Side-chain swaps in a nanobody against a peptidase A2 domain-containing protein

The target, a peptidase A2 domain-containing protein from Anaerolineales: MIPYDTQFDPPAIVLPVTIGGVVHRRPRIELSALIDTGADITAVPELLVERLKLYPVGRLQLEDANAVKTVVFTYEANMAMAKEPVKKMEVIVTPYPFAILGRDWLSDYYLLLDGPGRQFQLSTSVTS

The starting nanobody, numbered sequentially like the target: QVQLVESVGGLVQPGDSLRLSCAASGPNFDYLIIAWFRQVPGKEREFVSHILPFGAIKYADSVEGRFTISRDSAKRTVYLQMNTLAPEDTAAYYCAATLLLFYSSGSPETYDSWGQGTLVTVSS

Predicted structure:
């Protein structure tokens, strides 16, 4: 079980993710990543496009809470949680300084939220 | 590139309060992580506090309960309210900013922009 990150108010479901480019595999950086079951697609901080030399690989249309639609580029990035294999991801960017792990990431995992304990678990298998 | 300017510090007595401000110019204020560090001569810079976008906040254990960080987006300024000051709080105080939340945050090397620093002296 991982404790909620108390840097956030309210405390949030955050874990480390290492992010690097696909074409240029160095450098790699380890950022805080917010788990967001409301997000369709994983996002990385916009600054990483330049710092990691990420290349655009596609486009998609986003709709915000006010139904405003925009077209954004998608990028390929190599992403990994600690002690797990690297996943090549197609991501969008966010102005936020942390990564957002969306349902594209989460679909491979079981997410257990212990709200009263302010802790969570993200695992590849269900255990009791 | 973000430019940061701290307010003037001061000389105060133990138990006094002092408020520092850090005015930011440049793009992306609302998405900046802004932090305060402090440094006593001969020692490394010590993390004091940071504020994330949307108001997420962290304090060093040594100041929690006495210091309060806040953000005013309209004025593009971050404040550090320092209450119950003690001689151990004497230091040069720096504001710093970055657009990346590194998992191992709290280290000075994770910040891209720095103010010039301002001296706070608490009489012993």
């Amino acid at each position: 079980m991982i404790p909620y990150d108390t840097q956030f108010d309210p405390p949030a479901i955050v874990l480390p993710v290492t992010i690097g480019g696909v074409v240029h595999r160095r450098p790699r950086i380890e950022l805080s990543a917010l788990i967001d079951t409301g997000a369709d697609i994983t996002a990385v901080p916009e600054l990483l496009v330049e710092r990691l030399k990420l290349y655009p690989v596609g486009r998609l249309q986003l709709e915000d809470a006010n139904a405003v639609k925009t077209v954004v580029f998608t990028y390929e990035a190599n992403m990994a949680m600690a002690k797990e294999p690297v996943k090549k991801m197609e991501v969008i960017v966010t102005p936020y300084p942390f990564a957002i792990l969306g349902r594209d990431w989460l679909s491979d995992y079981y997410l257990l939220l212990d709200g009263p304990g302010r802790q969570f678990q993200l695992s590849t298998s269900v255990t009791s | 590139q973000v430019q940061l300017v701290e307010s003037v510090g001061g000389l105060v007595q133990p138990g006094d309060s002092l408020r520092l401000s850090c005015a930011a110019s440049g793009p992306n204020f609302d998405y900046l992580i802004i932090a305060w560090f402090r440094q006593v001569p001969g020692k490394e810079r010590e993390f004091v506090s940071h504020i994330l976008p949307f108001g997420a906040i962290k304090y060093a254990d040594s100041v929690e309960g006495r210091f309060t960080i806040s953000r005013d987006s309209a004025k593009r300024t971050v404040y550090l309210q320092m209450n119950t000051l003690a001689p151990e709080d004497t230091a040069a105080y720096y504001c710093a900013a970055t657009l990346l939340l590194f998992y191992s945050s709290g280290s000075p090397e994770t910040y891209d922009s720095w103010g010039q620093g301002t001296l706070v002296t608490v009489s012993s």

Every structure here, and every gain, loss or lack of change, is a computational estimate rather than a measurement.

The binder's Y103, in CDR3, rests against target L15, P16, E30 and S32 and forms a backbone hydrogen bond with E30. What does Y103V do?

Result: The candidate underperforms the starting design in silico and cannot be placed reliably on the target. Valine keeps the backbone groups, but it is probably too short to cover this largely strand-built surface as tyrosine does.

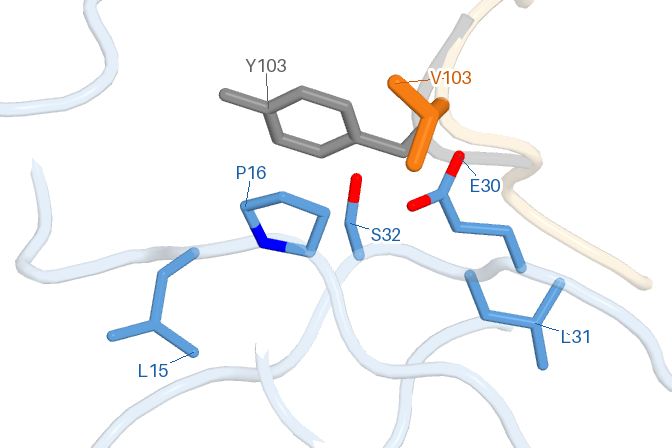
Y103V beside target L15, P16 and E30 to S32, with the old side chain gray, the new one orange and target residues blue. These views use one predicted model apiece and draw its polar contacts as dashes; the text goes by what most predictions agree on, which may be fewer bonds.

In CDR1, the binder's Y31 lies against target P95 and Y96. How does Y31V fare?

Result: It is predicted to bind worse, with no dependable binding geometry. The ring may help seat this version of the nanobody against the target's proline and tyrosine. The starting sequence remains the working design.

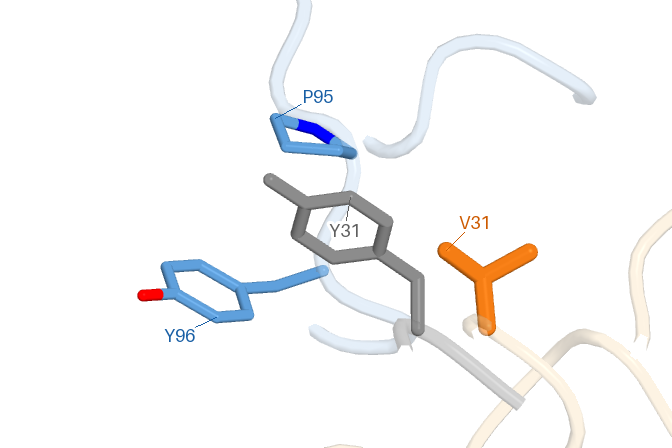
Y31V with target P95 and Y96.

Within the binder's CDR3, L99 grazes target P45, L47 and P97, and S105 brushes target Q7. L101 contacts target F8, S32, P97 and F98, with backbone hydrogen bonds to S32 and P97. What follows from L99P+L101F+S105P?

Result: The predicted effect is negative, and the complex is uncertain. Proline restricts the backbone and could distort CDR3, but this candidate cannot single out one swap.

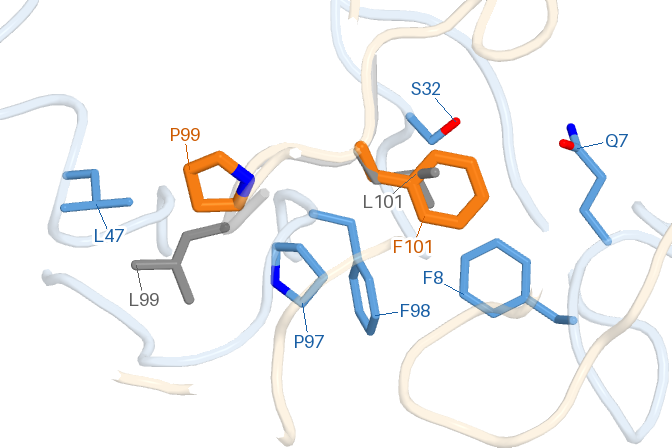
L101F and L99P with target Q7, F8, S32, L47, P97 and F98.

The binder's A56, in CDR2, touches target F8, which also borders binder L101 along with target S32, P97 and F98. How does A56N+L101I compare with the working design?

Result: This is a poorer predicted binder, without a trustworthy placement. Asparagine puts a polar group near an aromatic ring, while isoleucine branches close to a backbone that bonds to the target. Either could be responsible.

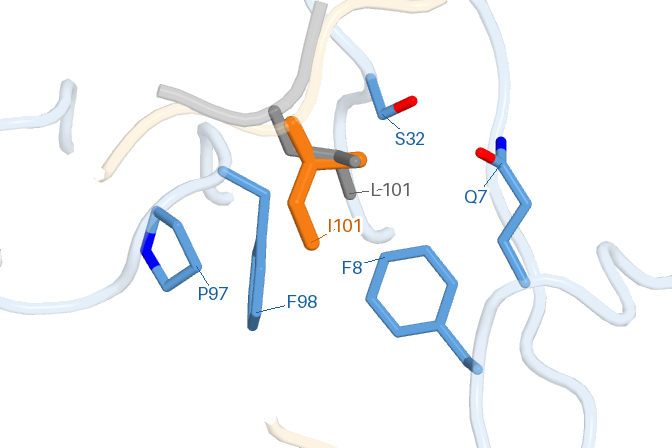
L101I with target Q7, F8, S32, P97 and F98.

Next to L101 and its site around target F8 and F98, the binder's F102 leans on target I29 and L31. Binder T110, also in CDR3, has no lasting contact. What is the effect of L101F+F102Y+T110N?

Result: The candidate outperforms the starting sequence in silico by a wide margin and becomes the working design. F101 keeps the leucine's partners and backbone bonds. Y102 gives up target I29, retains L31 and hydrogen-bonds to target R51, while N110 stays out of contact. Elsewhere, binder P53 gains target Y96, binder A56 gains target Q7, and binder Y103 loses target L15.

A ring at 101 plausibly suits its aromatic and proline neighbours, and the hydroxyl at 102 offers a polar partner to an arginine. None of the swaps is isolated, so the credit is shared.

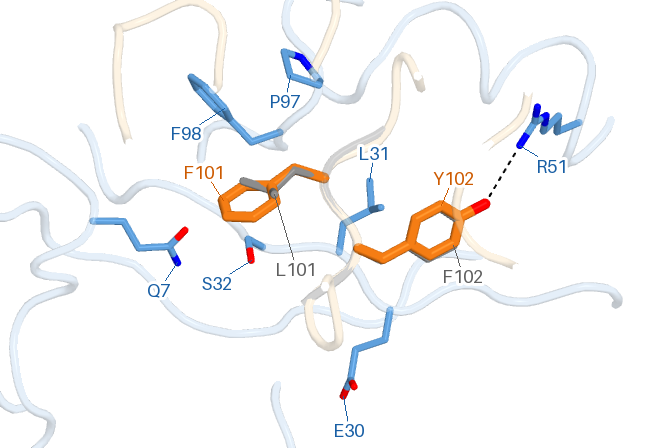
L101F and F102Y with target Q7, E30 to S32, R51, P97 and F98.

The binder's K58, in CDR2, lies along target Q7, and its Y102 now bridges target L31 and R51. What happens with K58S+Y102N?

Result: Predicted binding is much worse, and no clear arrangement emerges. Both replacements are short and polar, so lost reach toward Q7, lost cover over L31, or both may be the cause.

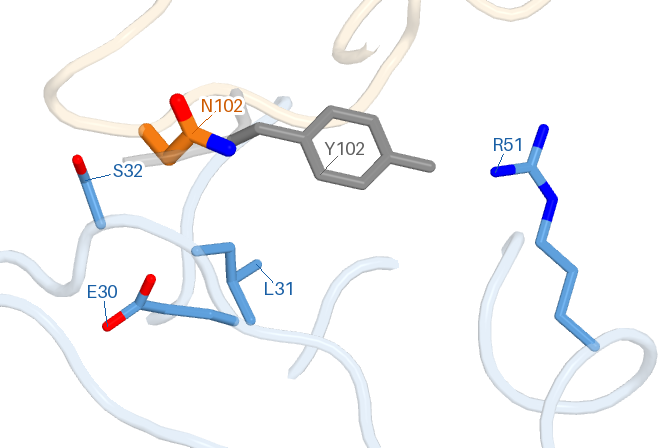
Y102N with target E30, L31, S32 and R51.

The binder's L100, in CDR3, nestles among target L31, P45, L47, L48 and R51. Binder Y103 contacts target P16 and E30, with its backbone bond to E30. How does L100M+Y103S perform?

Result: It underperforms heavily in silico, leaving the placement in doubt. Methionine is hydrophobic but may fit the leucine-rich hollow less snugly, and serine removes the ring at 103. The earlier Y103V result suggests that losing the ring contributes.

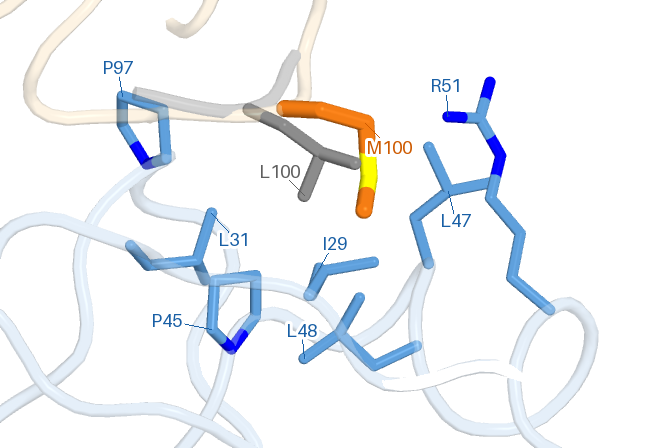
L100M, overlaid on the earlier design's pose, with target I29, L31, P45, L47, L48, R51 and P97.

Binder Y31 meets target P95 and Y96, binder Y103 meets target P16 and E30, and binder D112, in CDR3, forms a salt bridge with target R51. What does Y31V+Y103L+D112E bring?

Result: The predicted effect is strongly negative, with no reliable model of the complex. Glutamate preserves the charge, though its extra length could misalign the bridge. Removing the tyrosines may be explanation enough, since each was costly to replace in the starting design.

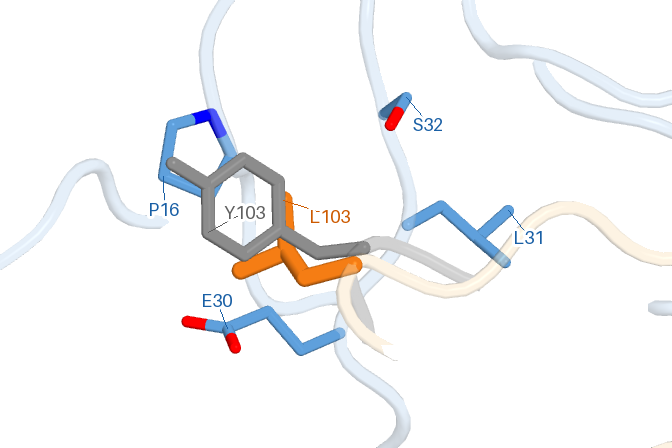
Y103L, overlaid on the earlier design's pose, with target P16, E30, L31 and S32.

The binder's Y102 touches target L31 and hydrogen-bonds to the positively charged target R51. What does Y102D do on its own?

Result: It makes a far poorer predicted binder whose position is unresolved. Aspartate is probably too short to reach R51 as tyrosine does, and it puts a charge beside hydrophobic L31. Together with the asparagine candidate, this suggests that 102 needs a large, mostly nonpolar side chain.

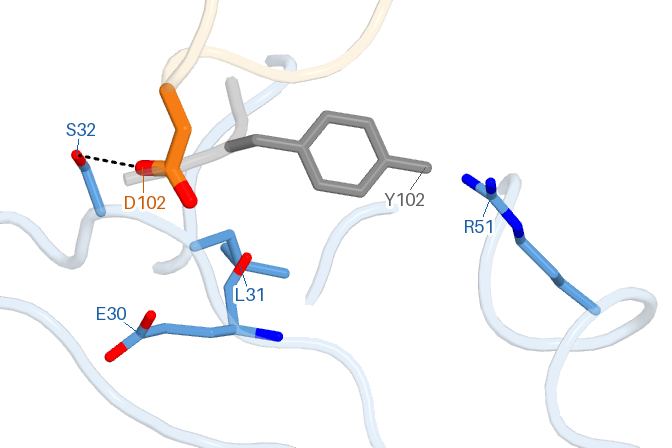
Y102D with target E30, L31, S32 and R51.

Binder L100 fills the hollow by target L47 and L48, Y103 covers target P16 and E30, and D112 pairs with target R51. How does L100I+Y103F+D112N fare?

Result: The candidate is predicted to bind much worse and has no dependable orientation. The swaps look conservative, but they shift a branch point, remove a hydroxyl and neutralize one side of a salt bridge. Their separate costs are unknown.

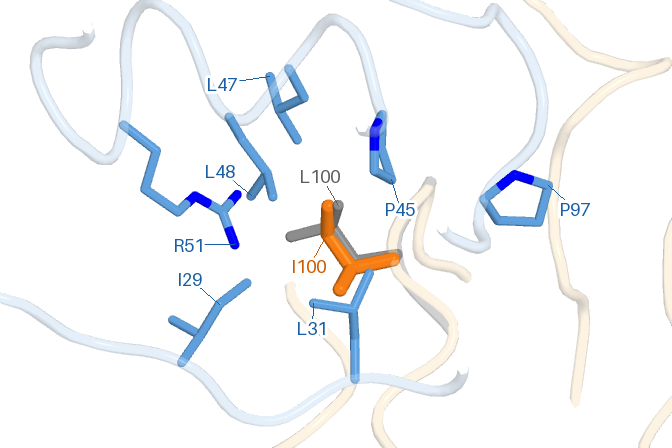
L100I with target I29, L31, P45, L47, L48, R51 and P97.

With binder Y31 against target P95 and Y96, and binder Y103 against target P16 and E30, what comes of Y31N+Y103I?

Result: It underperforms sharply in silico, and the model cannot settle on a placement. As with valine at either position, the smaller residues probably fail to replace the tyrosines' broad surfaces. The working design still carries only L101F+F102Y+T110N.

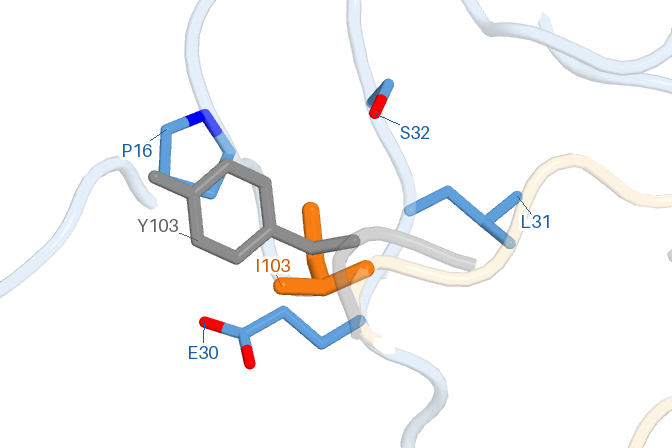
Y103I with target P16, E30, L31 and S32.

In CDR2, the binder's A56 touches target Q7 and F8, and its I57 makes a backbone hydrogen bond with Q7. What is the effect of A56G+I57T?

Result: This candidate is predicted to bind better and becomes the working design. G56 and T57 only skim Q7, without the backbone bond, and binder P53 loses target Y96. Meanwhile, binder L52 and F101 both gain contact with Q7. A smaller, more flexible stretch of CDR2 may let Q7 settle against them, although the contacts do not clearly explain the gain or assign it to either swap.

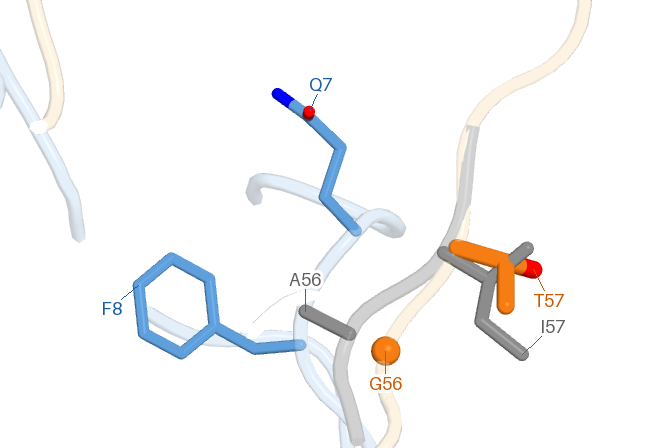
A56G and I57T with target Q7 and F8.

The binder's L52, in CDR2, now lies against target Q7 and F8, while its L99 lightly touches target P45, L47 and P97. How does L52A+L99F compare?

Result: The predicted effect is negative and large. A52 keeps only a faint contact with Q7, and F99 merely grazes P45 and P97. The likely reading is that support for the target's Q7–F8 loop is lost while the added ring gains nothing, though the swaps are not separated.

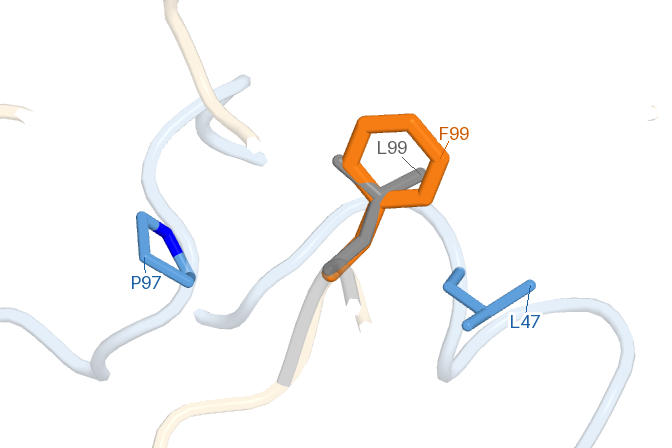
L99F with target L47 and P97.

Binder L52 contacts target Q7 and F8, and G56 skims Q7. Binder Y103 lies on target P16, E30 and L31, still backbone-bonded to E30. What does L52F+G56L+Y103F do?

Result: It is a much poorer predicted binder, with an uncertain binding mode. Added bulk in CDR2 may crowd Q7 and F8. The missing hydroxyl at 103 may also matter, but phenylalanine is never tried there alone.

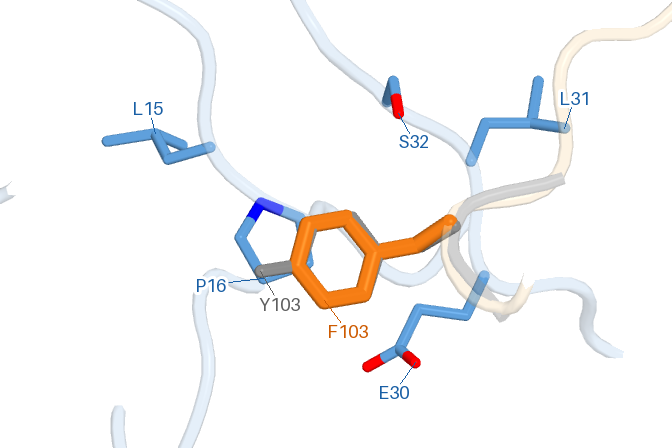
Y103F with target L15, P16 and E30 to S32.

In the working design, the binder's S105 has no persistent contact with the target. What happens with S105P alone?

Result: The candidate outperforms the working design in silico and replaces it. P105 also makes no lasting contact. Binder Y31 loses target P95 and Y96, and binder P53 loses target P97, so the contacts do not account for the improvement. Proline may instead steady CDR3 in a useful shape. With L101F and S105P each present in an improved design, L99P becomes the main suspect in their earlier combination, although the background differs.

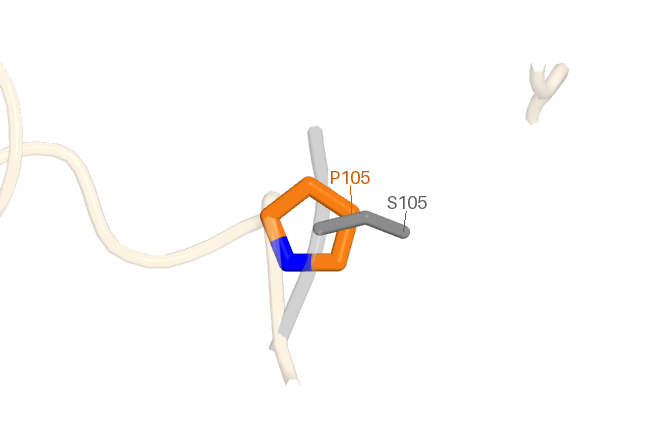
S105P, with no target residue near enough to be drawn.

The best design overall carries A56G+I57T+L101F+F102Y+S105P+T110N. It is predicted to bind far better than the starting nanobody, and its interface is modelled with confidence.

Its sequence: QVQLVESVGGLVQPGDSLRLSCAASGPNFDYLIIAWFRQVPGKEREFVSHILPFGGTKYADSVEGRFTISRDSAKRTVYLQMNTLAPEDTAAYYCAATLLFYYSPGSPENYDSWGQGTLVTVSS

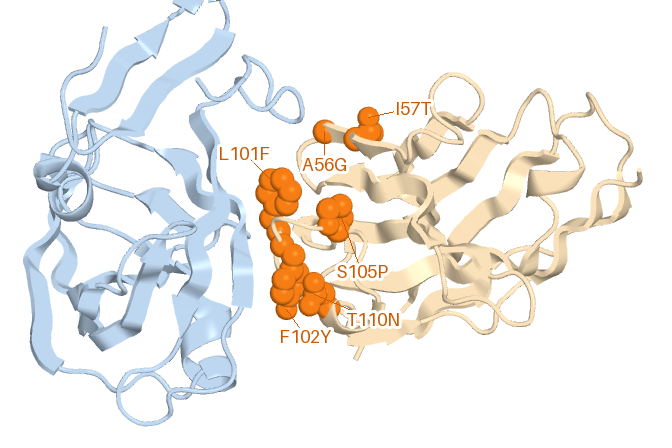
The final complex, with the target pale blue, the binder pale orange and side chains that differ from the start as orange spheres.

The predictions favor an interface carried by binder positions 100 to 103. Leucine at 100 fits against target P45, L47, L48 and R51, with binder L99 alongside L47. Phenylalanine at 101 meets target Q7, F8, S32, P97 and F98 and keeps backbone bonds to S32 and P97. Tyrosine at 102 covers target I29 and L31. Its hydrogen bond to R51 is absent from the final model, so the ring looks like the steadier contribution. Tyrosine at 103 spans target L15, P16, E30 and S32 and bonds to the E30 backbone.

Around that core, the models favor aspartate at binder 112 opposite target R51, and proline at 105. In CDR2, H50 hydrogen-bonds to target Q7, L52 and K58 flank it, and F54 lies against target F8 and F98. Glycine at 56 and threonine at 57 are favored as a pair.

The clearest things to avoid are a short acidic residue at binder 102 and a small one at 103, where every candidate lacking tyrosine is predicted to bind worse. Y31 is costly to replace early on, though its contacts fade from the final model. Swaps at binder 52, 58, 99, 100 and 112, and larger residues at 56, are disfavored only in combinations, so those cautions are less certain.